# A nanobody against a bacterial dinitrogenase iron-molybdenum cofactor protein

The surface covered by this nanobody joined a helix near the target's C-terminus to neighboring strands and loops, mixing greasy side chains with polar ones.

Target sequence: MKVAFAIEAGDGLNAQVCPNFGRAPRFLIVDSKDNSTEVLENKAAQEAHGAGTGAAAMISKHGVQAIVAGRFGPKAFDALSAAEIAMYEAPADQTVKTVLVQIQAGTLKKL

Starting nanobody: QVQLVESGGGLVQPGRSLRLSCAASGYTSGSLLMAWYRQAPGKQRELVASIFTDGSTNYADSVKGRFTISRDNGKNTVYLQMNSLKPEDTAVYYCNVFLSDYWGQGTQVTVSS

Modelled complex:
Amino acid sequence: MKVAFAIEAGDGLNAQVCPNFGRAPRFLIVDSKDNSTEVLENKAAQEAHGAGTGAAAMISKHGVQAIVAGRFGPKAFDALSAAEIAMYEAPADQTVKTVLVQIQAGTLKKL
Amino acid sequence: QVQLVESGGGLVQPGRSLRLSCAASGYTSGSLLMAWYRQAPGKQRELVASIFTDGSTNYADSVKGRFTISRDNGKNTVYLQMNSLKPEDTAVYYCNVFLSDYWGQGTQVTVSS
Repeated sequence: MKVAFAIEAGDGLNAQVCPNFGRAPRFLIVDSKDNSTEVLENKAAQEAHGAGTGAAAMISKHGVQAIVAGRFGPKAFDALSAAEIAMYEAPADQTVKTVLVQIQAGTLKKL
Repeated sequence: QVQLVESGGGLVQPGRSLRLSCAASGYTSGSLLMAWYRQAPGKQRELVASIFTDGSTNYADSVKGRFTISRDNGKNTVYLQMNSLKPEDTAVYYCNVFLSDYWGQGTQVTVSS
């Protein structure tokens, strides 16, 4: 299972969860089979329009089953739902590391 | 080809110690987050302790100050030092890597007079 995190620029696990899914500069992708990580630059974040749907398409192409962000806009929500990608909200002031523990413990809010 | 093999369990008296080991294989680089869970009869599996590749740790309140998780990143091995064991610690202990659907057989820990 692959889980993506919308993150601010910075060092992977210590990066903060980005408040807005579509405008996140990067995604950290964690593969649960071997806990490998991959950083994906979000080129859609620079678009004047459709950042959320562009980010959703990009995430979908990487075989992601779940995405974590501070919030999801309506068009991003619709696109991610259509792609059958689970959405989790995390407070934007938390690091990926903190959120990983919450997911592992089963306490993270799912939309 | 992920494999998880737990060992080190046993029957011990209250107040004694045990050290659990877990070998995780099928990973090409150190696992991001490794953890110990436990499951007592009739209860759901619960998170006991977790440790990141950088050594930072988290513990369930029920084991804080008594249990210590550690890891050897070079071997993808995680350990659980269990001190001051109580009957309430009786469970099957499992290790896991974050978000893995794979579980080993676990190792039984029984704390009883």

Nothing here was measured: the structures were computed, and each change was judged by how a model rated the predicted interface. Every step modified the reference, meaning the best design so far. Swaps always refer to the binder, and numbering runs sequentially along each chain, without an antibody scheme.

## The CDR1 and CDR2 contacts

Step 1 combined L32->I, L33->Q and S56->R. Binder L32 had packed on target L13, L33 on target L100 and Q104, and S56 had hydrogen-bonded to target K97. The predicted outcome was a large loss. No reliable pose emerged. Putting glutamine against leucine, or arginine beside lysine, could have been costly, but neither was isolated.

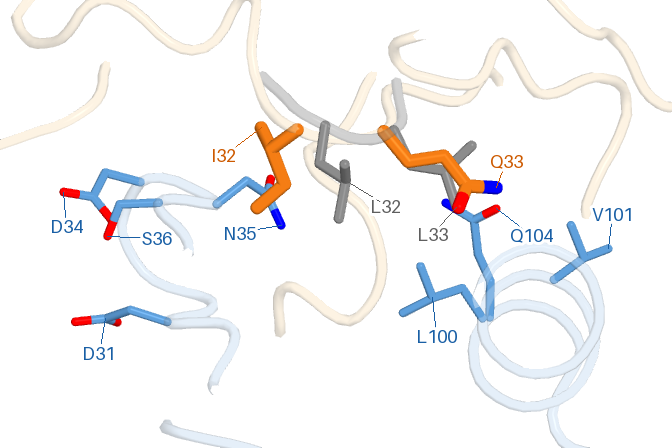
L33->Q and L32->I laid onto the earlier pose near target N35, L100 and Q104, with old side chains gray, new ones orange and target residues blue. Only one of the repeated predictions is pictured each time, with dashes for its possible hydrogen bonds; only those that persist from model to model count as bonds in the text.

Step 2, D54->Y, replaced an aspartate that formed a salt bridge with target K97. The modelled interaction was weakened. Again the binder could not be placed confidently, suggesting that the charge pair helped anchor it.

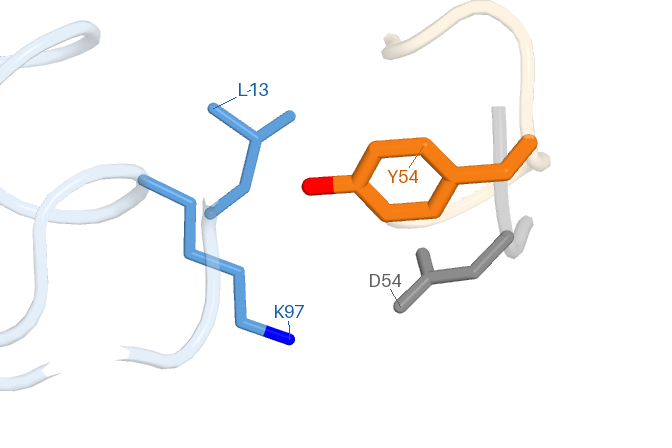
D54->Y with target L13 and K97.

Step 3, S56->T, changed the binder's other polar partner of target K97. The predicted hold was about unchanged. Threonine's hydroxyl kept the hydrogen bond, which probably mattered more than the few contacts lost elsewhere.

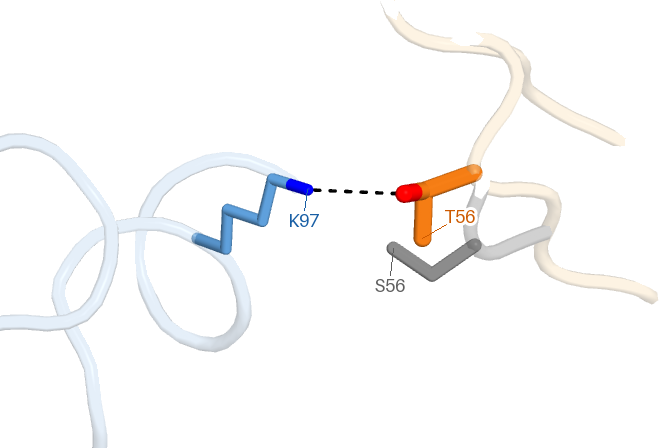
S56->T with target K97.

Step 4 paired L32->I with S100->P. The leucine had rested on target L13, while the CDR3 serine only grazed target S32. The computed result was a loss. I32 shifted to target V30 and N35, bonding to the latter through its backbone, and P100 made little contact. Proline may have constrained CDR3, though this step could not separate the swaps.

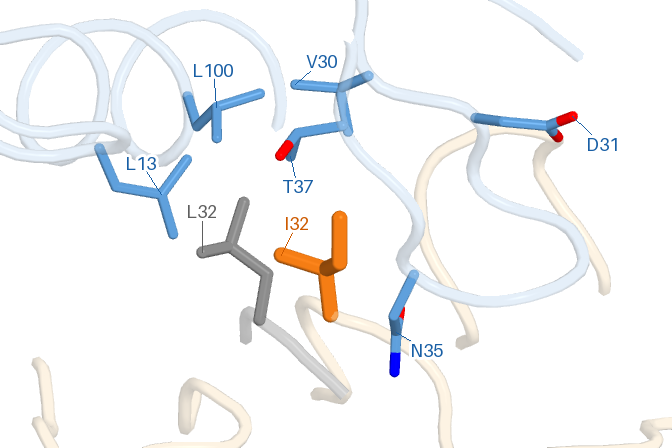
L32->I with target L13, V30 and N35.

## CDR3 and the helix face

Step 5, S100->Y, altered that same serine at the edge of target S32. The predicted interaction was preserved. Tyrosine found no steady partner, so its ring apparently added nothing, and binder L99 lost a backbone hydrogen bond to target S32.

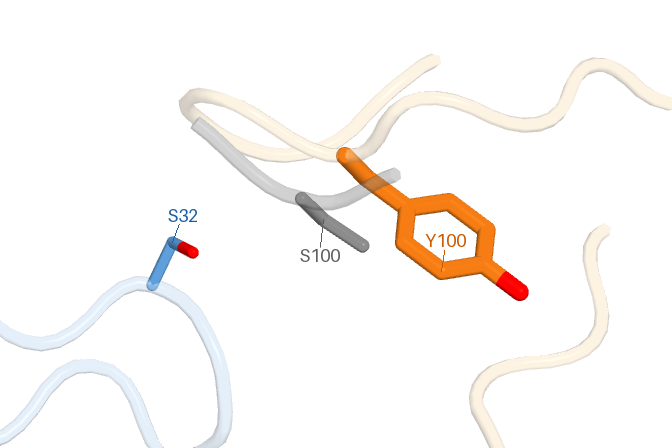
S100->Y with target S32.

Step 6, S50->L, changed a CDR2 serine that scarcely reached target V101 and Q104. The modelled hold was stronger, and this became the reference. Leucine packed on both residues, probably filling space that serine left open against the helix. Binder Y37 and the L99 backbone also gained hydrogen bonds to target Q104, although some packing elsewhere disappeared.

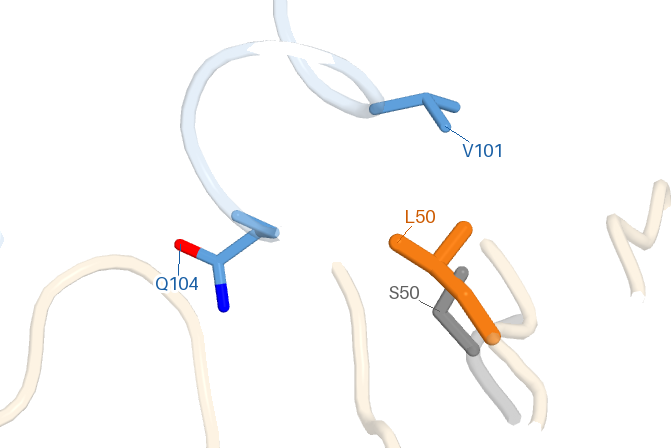
S50->L with target V101 and Q104.

## The loop around target N35

Step 7 tried L32->I alone, where leucine now touched target L13 and N35. The predicted outcome was a wash. Isoleucine traded target L13 for L100 and added a backbone hydrogen bond to N35, apparently an even exchange. In hindsight, this cast suspicion on the proline of step 4, though the reference had since changed.

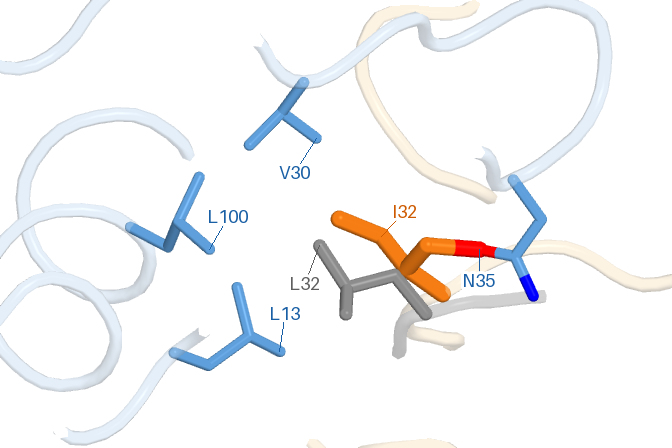
L32->I with target L13, N35 and L100.

Step 8 combined S31->L, L32->I and F98->L. Binder S31 had brushed target N35, L32 had packed on target L13 and N35, and F98 on target V30, S32 and L100. The computed interaction was strengthened, and all three swaps were carried forward.

L31 and I32 both packed on target N35, with I32 again bonding through its backbone, while L98 kept target V30 and L100. New hydrogen bonds joined binder S29 to the target D34 backbone, and the binder V97 backbone to target Q104. The smaller residue at 98 may have let the loops settle closer, but no single swap could be credited.

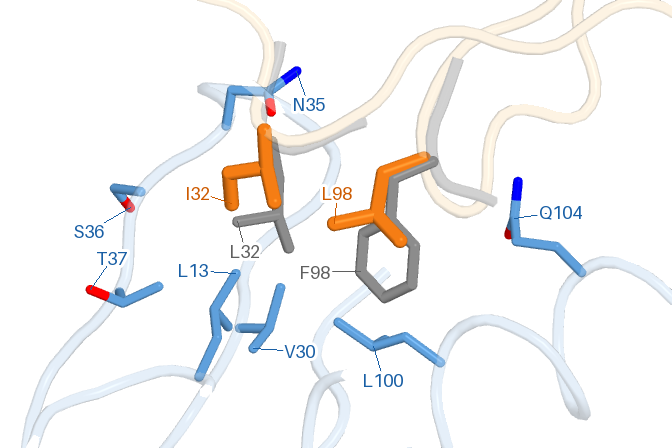
F98->L and L32->I with target V30, N35, L100 and Q104.

Step 9, S29->T, changed the serine bonded to the target D34 backbone. The predicted hold stayed about the same. Threonine lost that bond and only skimmed target N35, so the bond seemed dispensable.

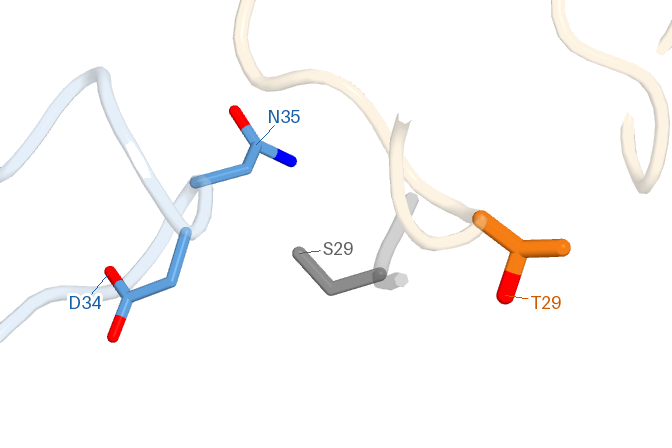
S29->T with target D34 and N35.

Step 10 joined S29->T to S100->H, replacing the partner of target D34 and a serine with no steady contact. The modelled result was neither gain nor loss. T29 lightly touched target D34 and N35, and H100 found no lasting partner. Added packing by binder Y27 and L98 brought no evident benefit.

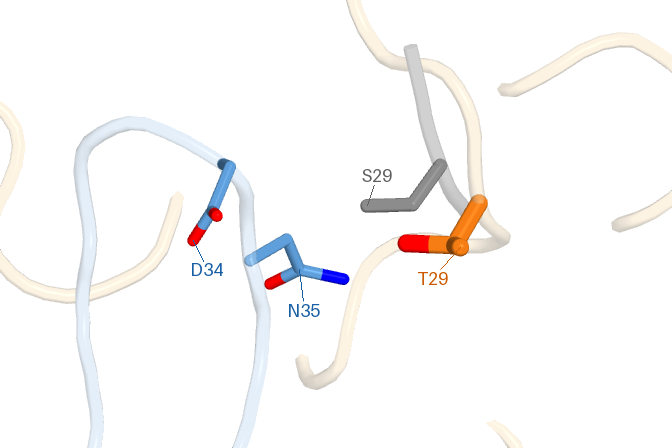
S29->T with target D34 and N35.

Step 11, I32->F, replaced the residue that packed on and bonded to target N35. The predicted interaction was weakened. Phenylalanine reached target L13, N35, S36 and T37, but the backbone bond vanished, as did that from binder V97 to target Q104. Since leucine and isoleucine had performed alike, the ring was probably too bulky. Touching more residues did not guarantee a better fit.

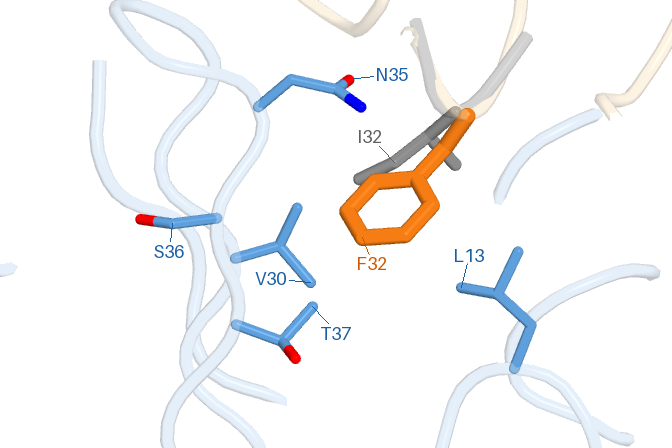
I32->F with target L13, N35, S36 and T37.

## Target K97 and the patch between strands and helix

Step 12 revisited S56->T, where serine still hydrogen-bonded to target K97. The computed hold was essentially unchanged. Threonine kept the bond and added packing on the lysine, suggesting again that either small hydroxyl residue served.

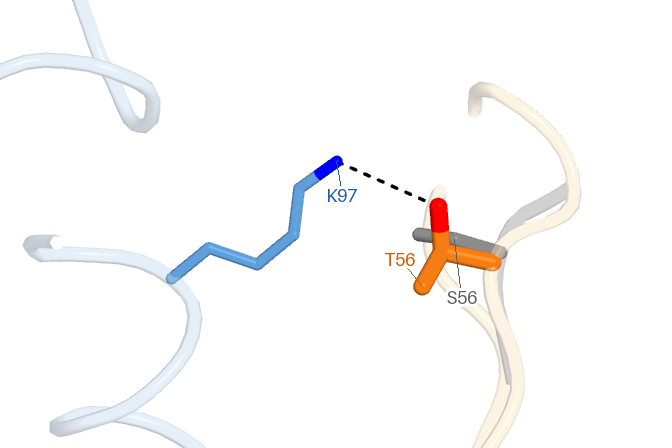
S56->T with target K97.

Step 13 combined S56->T with L99->Y. Besides the serine's bond to target K97, the old contacts were L99's packing on target V3 and its backbone bond to target Q104. The predicted outcome was a gain, and both swaps entered the reference.

Both hydrogen bonds survived. Y99 spread across target M1, V3, V30, S32, L100 and I103, and hydrogen-bonded to the V30 backbone. Because S56->T alone had been neutral, tyrosine was the likely cause, its broad ring suiting this mostly hydrophobic patch.

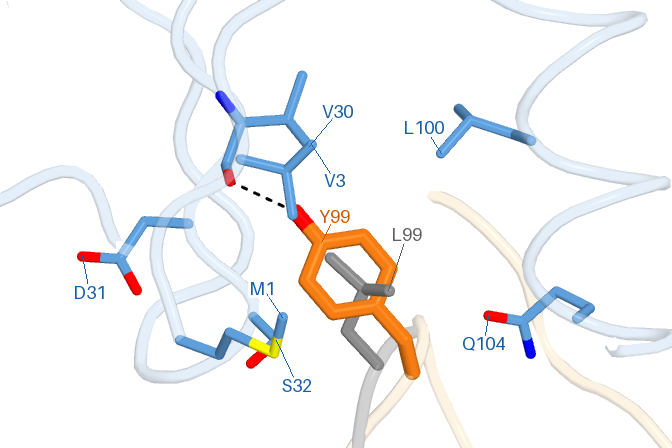
L99->Y with target M1, V3, V30, S32, L100 and Q104.

Step 14, Y99->A, cut back the side chain spanning that patch. The modelled interaction was weakened. Alanine retained only the backbone bond to target Q104, supporting the inference that the tyrosine side chain had supplied the advantage.

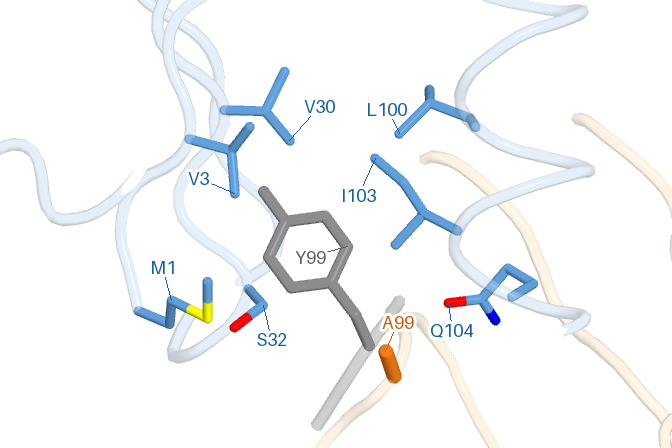
Y99->A with target V3, V30, L100, I103 and Q104.

## The rim of the interface

Step 15, L31->P, replaced a leucine packed on target N35. The predicted hold was much as before. Proline made only slight contact, while the binder S29 backbone gained a bond to target N35 and binder L98 shifted toward the helix. Leucine's packing thus seemed replaceable.

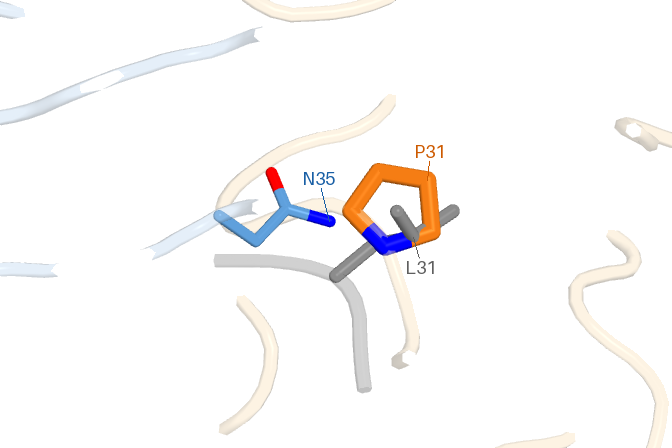
L31->P with target N35.

Step 16 tried S100->H alone, where serine lay just within reach of target S32. The computed outcome was a gain, and the swap was kept. Histidine had no steady target contact. Binder V97 regained its backbone bond to target Q104, but some packing was lost, so the contacts did not clearly explain the result. The same swap had brought no gain alongside S29->T in step 10, suggesting that context mattered.

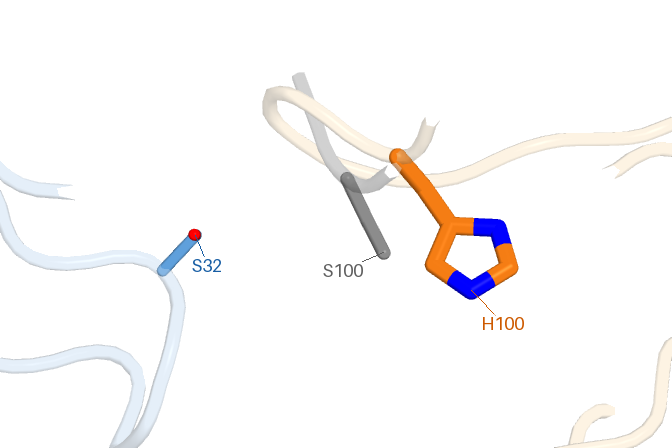
S100->H with target S32.

## The whole interface

The step 16 design was the best overall, with a confidently modelled interface and far better predicted binding than the start. It carried S31->L, L32->I, S50->L, S56->T, F98->L, L99->Y and S100->H.

Final nanobody: QVQLVESGGGLVQPGRSLRLSCAASGYTSGLILMAWYRQAPGKQRELVALIFTDGTTNYADSVKGRFTISRDNGKNTVYLQMNSLKPEDTAVYYCNVLYHDYWGQGTQVTVSS

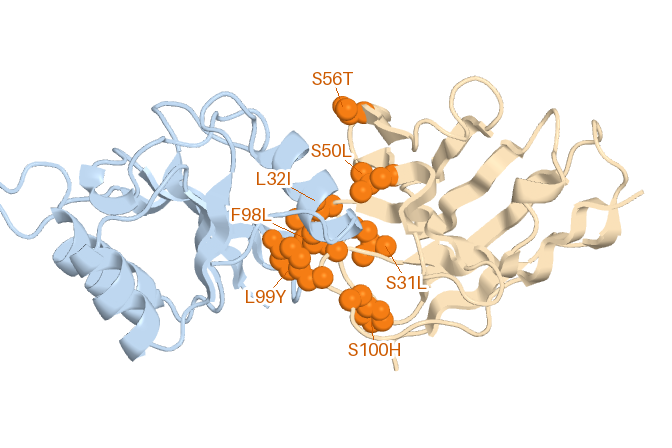
The final complex, target pale blue and binder pale orange, with side chains that differ from the start as orange spheres.

The predictions favored hydrophobic cover in two places: leucine at binder 50 against target V101 and Q104, and tyrosine at binder 99 over the patch around target V3, V30, L100 and I103. At target K97, they favored aspartate at binder 54, with serine or threonine at 56. Target Q104 took hydrogen bonds from binder Y37 and the CDR3 backbone, and binder F52 lay along the helix, though neither aromatic was varied.

Binder 32 suited leucine or isoleucine, while 29 and 31 tolerated the swaps tried. Histidine was favored at binder 100 for unclear reasons. The predictions argued against phenylalanine at 32, tyrosine in place of the charge at 54, and alanine at 99. Glutamine at 33, arginine at 56 and proline at 100 remained suspect, having appeared only in losing combinations.